Minibinder substitutions against the phospholipase A2 phaiodactylipin

Phaiodactylipin, a phospholipase A2 from the scorpion Anuroctonus phaiodactylus, presents a chemically mixed site. Charged side chains, aromatic rings and backbone groups lie across strands, helices and loops, and a binder must make up for the water it displaces from them.

Target sequence: MVKRVSKEEMDALERSCSQPFEEERFLIVSGTKWCGNNNIAANYSDLGFLEADKCCRDHDHCDHIASGETKYGLENKGLFTILNCDCDEAFDHCLKEISNNVTTDIRQKGGAENVWRFYFQWYNANCYRLYCKDEKSARDEACTNQYAVVKKNFTVQ

Starting minibinder, 66 residues: MKGISAREFLKIALKKTREVRKTDEEIVLPFEELLEKNLGFLVYFPVKGHTYAFAPFELELYEVKN

Computed backbone of the complex, before any changes:
Amino acid sequence: MVKRVSKEEMDALERSCSQPFEEERFLIVSGTKWCGNNNIAANYSDLGFLEADKCCRDHDHCDHIASGETKYGLENKGLFTILNCDCDEAFDHCLKEISNNVTTDIRQKGGAENVWRFYFQWYNANCYRLYCKDEKSARDEACTNQYAVVKKNFTVQ
Amino acid sequence: MKGISAREFLKIALKKTREVRKTDEEIVLPFEELLEKNLGFLVYFPVKGHTYAFAPFELELYEVKN
Repeated sequence: MVKRVSKEEMDALERSCSQPFEEERFLIVSGTKWCGNNNIAANYSDLGFLEADKCCRDHDHCDHIASGETKYGLENKGLFTILNCDCDEAFDHCLKEISNNVTTDIRQKGGAENVWRFYFQWYNANCYRLYCKDEKSARDEACTNQYAVVKKNFTVQ
Repeated sequence: MKGISAREFLKIALKKTREVRKTDEEIVLPFEELLEKNLGFLVYFPVKGHTYAFAPFELELYEVKN
């Protein structure tokens, strides 16, 4: 059985957010082992029944900057962890490949769409991107790198 | 889907639930019924020994009861 949380209970929960939670391993999407704040997989090959779980697994191995952390000269002053934009783009593409495939089972399509909406609409953290700032080195793989926070512009569907 | 904090997620969930909820009526239903309504998509998290489930398509927060 589940019970809708009352307004009073929501107020209590909000007050509990004033302190960091102890170690948390339980923010996970049903039907997945990798779509959460950590994974519950026994090993790398351990996947849930949703095809979207492969997308989450790949995304979990991405470089990131946690809230309050400074990395690459970027201070993440936000409340959300931010990831490399290339990884968010790959995640978007991976989920859309599942949801747009006409031969894929309807539950698998729905699962991929749900994960997409959760991450890109609900969570919707910024990402960061490495770019080459020096055109002279563009032909040479030794281009000078610079990181910048980028506002996400991923569209539905 | 790295980068999601349970505390940060709960803050967002509470804000969105408050924005859309019109009544504070008690609602109790079987867990499987909630899953079906949400096409199997629920987000689980524990707080102080209780397990909560957020239904992002309903914008609603539930406590899982035994």

All structures and outcomes here come from computational prediction rather than experiment. Each trial is compared with the parent, the best design so far. Substituted positions are the binder's, and residues named by letter and number are the target's unless marked otherwise.

Trial 1 changes E to Y at loop position 26 and E to W at strand position 60. The first glutamate touches K3, and the second forms a salt bridge with R4. Predicted binding is far weaker, and the variant cannot be placed reliably on the target. Removing two negative charges beside basic residues may be responsible, as may the added bulk.

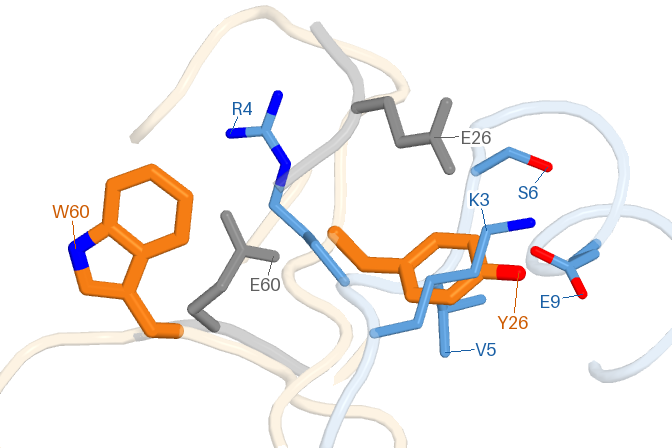
E to Y at position 26 and E to W at position 60, overlaid on the parent's pose near target K3 and R4, with old side chains gray, new ones orange and target residues blue. These views use one predicted model apiece and draw its polar contacts as dashes; the text goes by what most predictions agree on, which may be fewer bonds.

Trial 2 changes I to L at loop position 4, which touches Y123, and K to M at helix position 16, which lies against W122. Predicted binding is essentially unchanged, and the parent stays. Leucine makes a backbone hydrogen bond to N37, while methionine keeps the W122 contact, plausibly by imitating lysine's hydrocarbon stem.

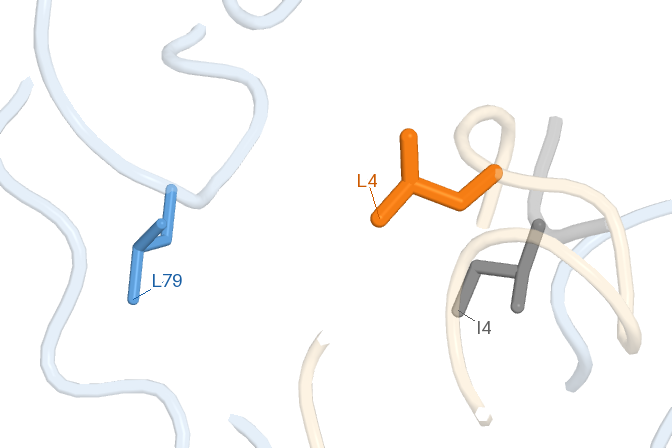
I to L at position 4 near target L79, with the parent overlaid on the new pose.

Trial 3 changes G to A at loop position 40 and Y to A at strand position 44. The glycine backbone hydrogen-bonds to S30, and the tyrosine rests against that serine. The result is a large predicted gain, and both substitutions carry forward. Position 40 adds a backbone-to-backbone bond with S30, and position 44 makes one with F26. Removing the ring may let the backbones approach, though neither substitution is tested alone.

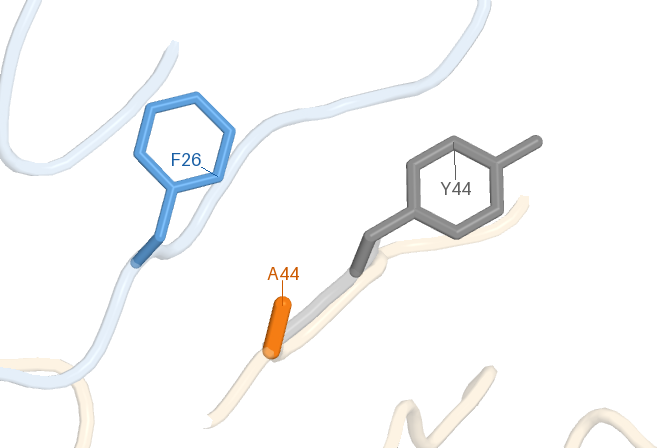
Y to A at position 44 near target F26, with the parent overlaid on the new pose.

Trial 4 changes M to I at position 1 and P to H at strand position 46. The terminal methionine sits among C35, F91, V115 and Y119, while the proline only grazes E23. The pair is predicted to weaken binding. Isoleucine keeps most of these neighbours, and histidine gains packing and a backbone bond with F26, but position 40 loses its backbone pairing with S30. A branched residue may fit the pocket less well than flexible methionine.

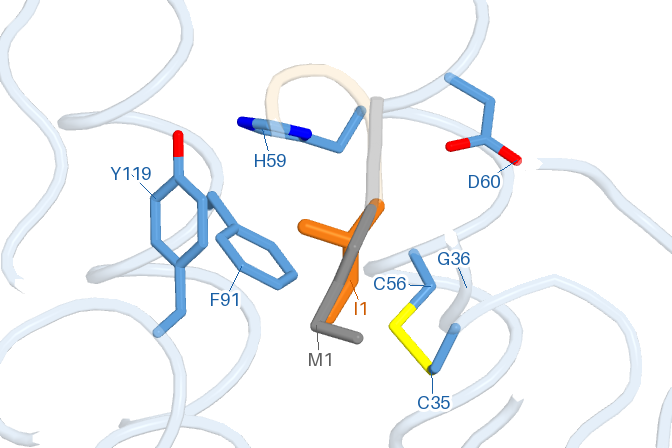
M to I at position 1 among target C35, C56, F91 and Y119.

Trial 5 changes A to L at position 44, whose backbone pairs with F26, and E to H at position 60, the salt-bridge partner of R4. The variant is inferior by the score. Leucine pairs with the backbone of I28 instead, and histidine has no lasting target contact. As in trial 1, losing the charge pair is a plausible cost.

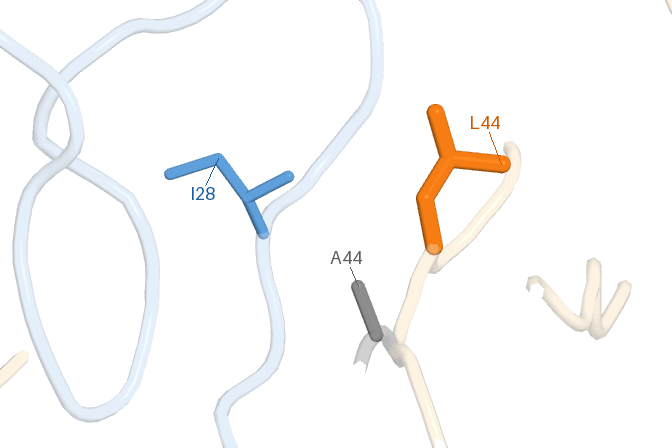
A to L at position 44 near target I28, with the parent overlaid on the new pose.

Trial 6 alters the first helix, with E to I at position 8 and L to F at position 10. The glutamate touches F80 and Y123, and the leucine L13 and C17. This brings a predicted loss. Isoleucine touches L79, phenylalanine keeps leucine's partners, and binder M1 loses its backbone bond with W34. The new shapes may shift the helix and disturb the binder's N terminus.

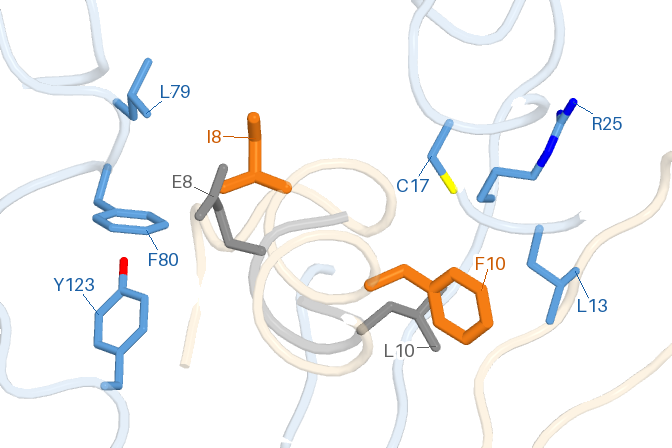
E to I at position 8 and L to F at position 10, with target L13, C17, L79, F80 and Y123.

Trial 7 changes L to V at position 34 in the second helix, against V2, and F to L at loop position 57, against G110 and N114. Predicted binding is weaker. Valine still reaches V2, but leucine only brushes N114 and R117. The smaller side chains probably fill their spaces less completely.

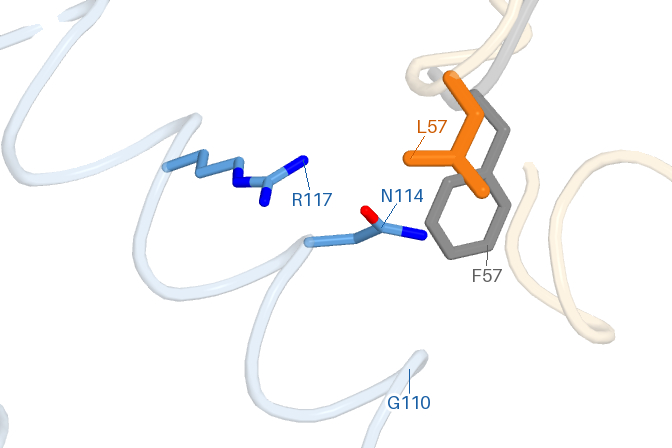
F to L at position 57 beside target G110, N114 and R117.

Trial 8 changes F to W at loop position 41 and V to E at strand position 43. The phenylalanine lies among L27, V29, N114 and F118, and the valine lightly touches F26 and L27. The pair is predicted to impair binding severely, and no dependable complex emerges. Tryptophan may crowd this largely nonpolar patch, and glutamate would be costly to bury there.

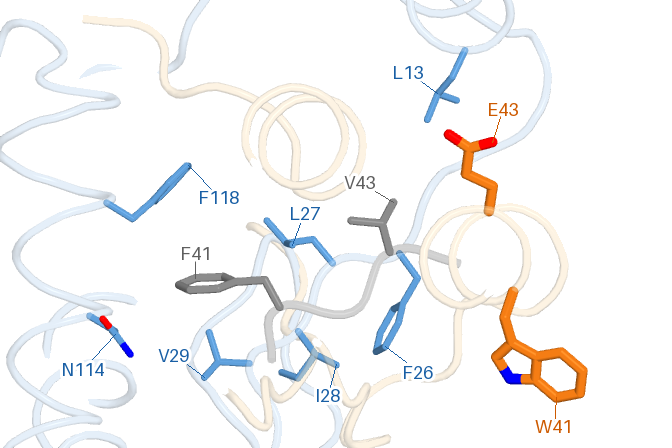
F to W at position 41 and V to E at position 43, overlaid on the parent's pose near target F26, L27, V29 and F118.

Trial 9 changes R to K at helix position 7 and K to I at strand position 65. The arginine hydrogen-bonds to the C17 backbone and touches C17, Q19 and P20. The lysine touches K3 and pairs with the backbone of target M1. The variant is about level by the score and is not kept. The new lysine bonds to the C17 and Q19 backbones, and isoleucine retains the strand pairing while touching target M1 and V2. Preserved hydrogen bonds may explain the tolerance.

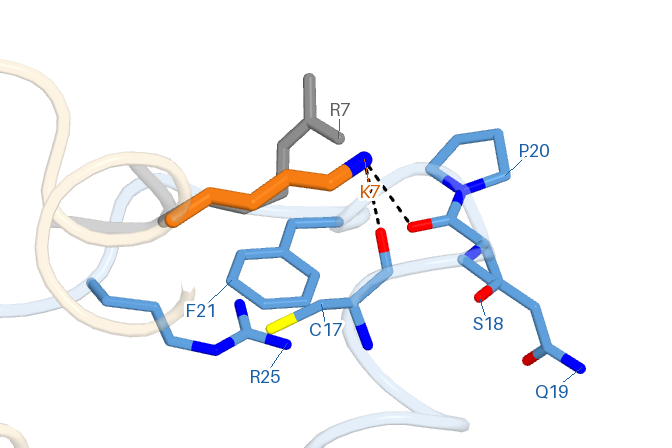
R to K at position 7 near target C17, Q19 and P20.

Trial 10 changes R to H at position 7, the partner of the C17 backbone, and V to K at position 43, at the edge of F26 and L27. A large predicted loss follows, with the binder's placement uncertain. Histidine may lack the reach of arginine or lysine. Taken with trial 8, the result also suggests that neither charge suits position 43, although both trials include another substitution.

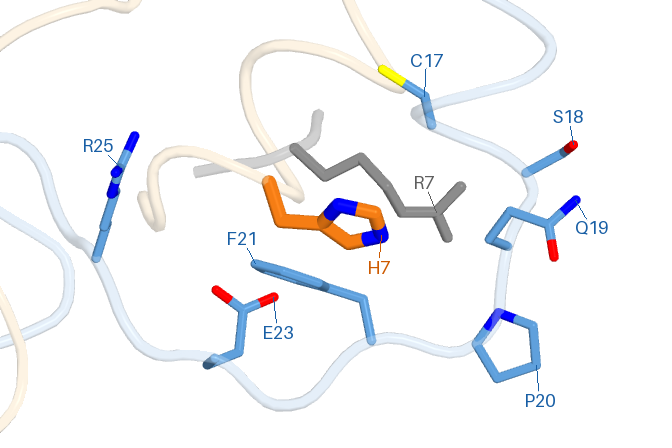
R to H at position 7 near target C17, Q19 and P20.

Trial 11 changes I to D at position 27 and Y to F at position 52, both in strands. The isoleucine lies against R4 and pairs with its backbone, while the tyrosine touches V5 and L13. Predicted binding is much weaker. Phenylalanine keeps both contacts, but aspartate loses the pairing and scarcely meets R4. Its poor strand propensity probably outweighs any attraction to arginine.

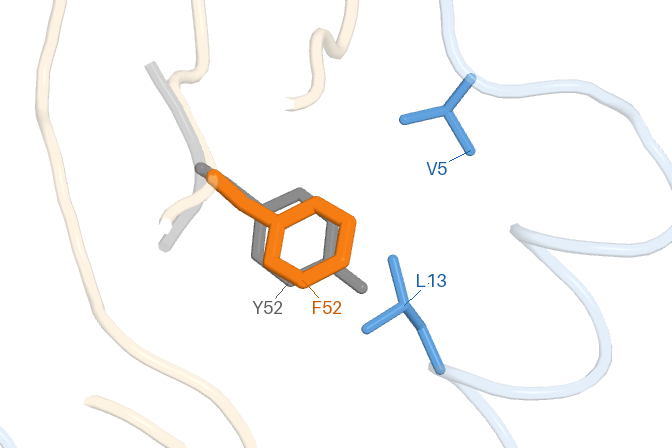
Y to F at position 52 beside target V5 and L13.

Trial 12 changes L to E at position 10, against L13 and C17, and F to Q at strand position 45, against F21 and R25. The variant is far inferior by the score and has no trustworthy bound arrangement. Both substitutions put polar groups where hydrophobic ones lie against the target, which likely makes burial less favorable.

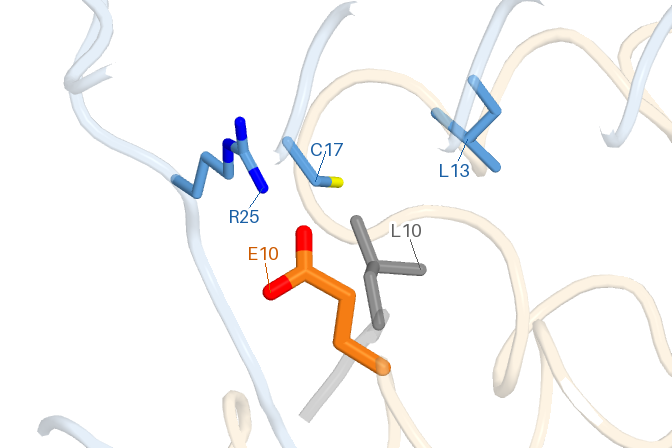
L to E at position 10, overlaid on the parent's pose near target L13, C17 and R25.

Trial 13 changes M to E at position 1, in the pocket by F91 and Y119, and I to F at helix position 12, which touches F118, W122 and Y123. This is predicted to weaken binding greatly. Glutamate bonds to G36 and N37 but gives up F91 and the bonds to W34 and D60. Phenylalanine retains only W122. Both a charge among aromatic rings and a poorly fitting phenylalanine could contribute.

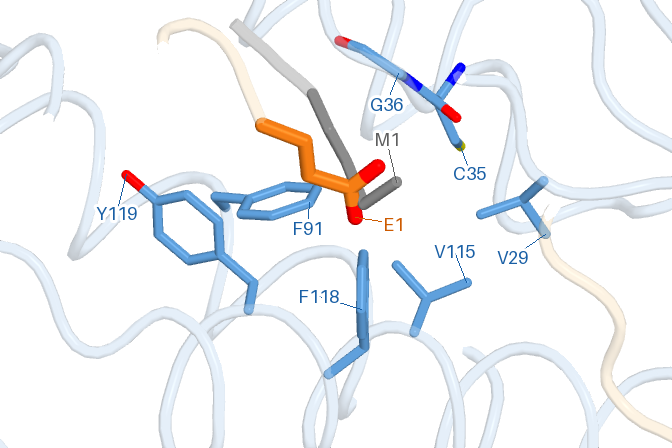
M to E at position 1 among target C35, G36, F91, F118 and Y119.

Trial 14 makes two loop substitutions, R to L at position 21 and E to D at position 25. The arginine touches M10 and the like-charged R4 and hydrogen-bonds to the V5 backbone. The glutamate's backbone bonds to R4. The outcome is a predicted loss. Aspartate keeps its bond, and leucine touches R4, K7 and M10 but drops the bond to V5, which may be worth more than the relief from repulsion.

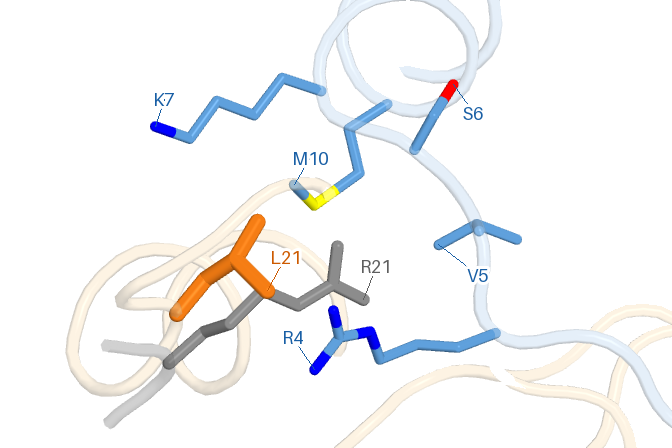
R to L at position 21 near target R4, V5, K7 and M10.

Trial 15 changes R to K at position 7, beside C17, and L to K at strand position 29, which touches V2 and pairs with its backbone. The pair is predicted to impair binding. Position 7 keeps its bond to C17, while position 29 loses stable contact with the target. Since R to K is tolerated in trial 9, losing the leucine is the likelier cause.

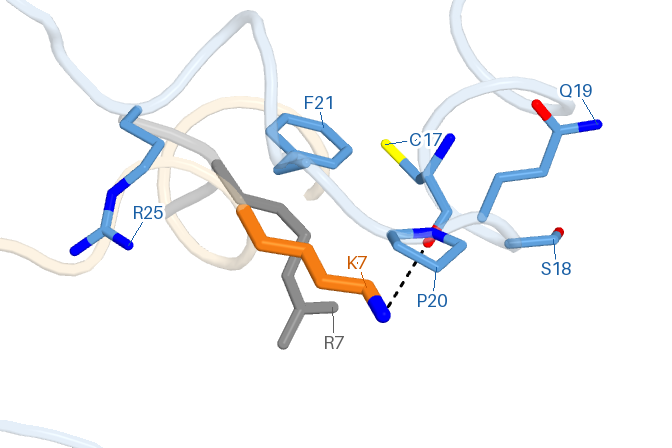
R to K at position 7 near target C17 and F21.

Trial 16 changes A to L at position 44, paired with the F26 backbone, and P to K at position 46, which skims E23. Predicted binding is stronger, and both substitutions are kept. Leucine pairs with the I28 backbone and rests against I28 and S30, while lysine lies along E23 and F26. Broader packing along this strand may explain the gain. The same leucine appears in trial 5, which points to histidine at position 60 as the problem there but does not show that leucine helps alone.

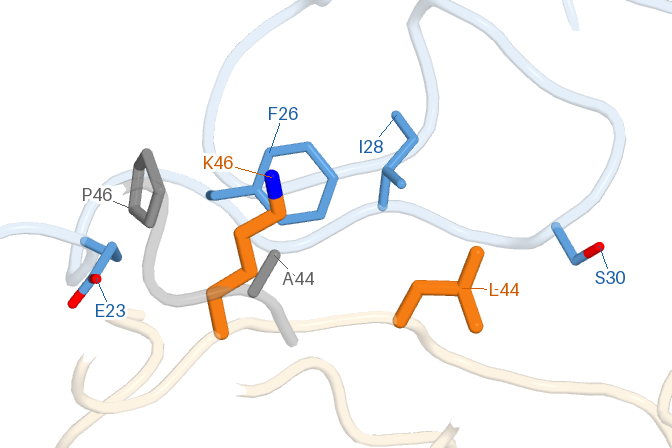
A to L at position 44 and P to K at position 46 near target E23, F26, I28 and S30, with the parent overlaid on the new pose.

The best design overall comes from trial 16 and is far superior to the start by the score. It carries G to A at position 40, Y to L at position 44 and P to K at position 46.

Final sequence: MKGISAREFLKIALKKTREVRKTDEEIVLPFEELLEKNLAFLVLFKVKGHTYAFAPFELELYEVKN

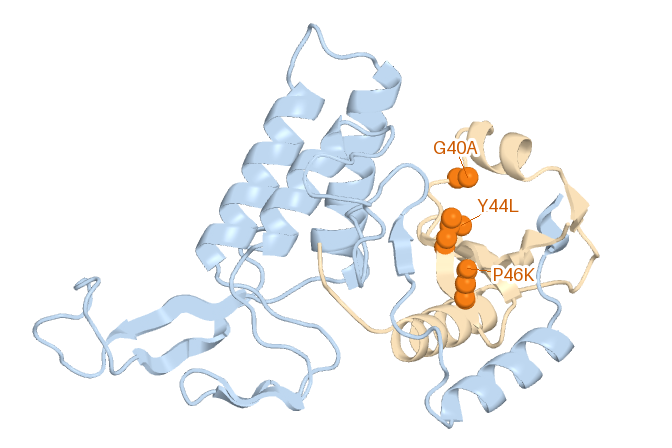
The final complex, with the target pale blue, the binder pale orange and side chains that differ from the start as orange spheres.

The predictions favor a binder that pairs with the target's backbone in two regions. Binder positions 27, 29, 61, 63 and 65 follow the target's first five residues, with nonpolar side chains preferred at 27 and 29 and glutamate at 60 facing R4. Positions 42 and 44 pair with S30 and I28, and the best combination tried nearby is alanine at 40, leucine at 44 and lysine at 46.

Around these regions, the predictions favor methionine at position 1 in the aromatic pocket, aliphatic residues at 10, 12 and 43, and phenylalanine at 41, 45 and 57. Long hydrogen-bond donors suit positions 7 and 21. Because the substitutions come in pairs, each preference is an inference. The predictions disfavor placing charges against nonpolar patches, enlarging side chains that already fit, and giving up the strand pairing or the salt bridge at target R4.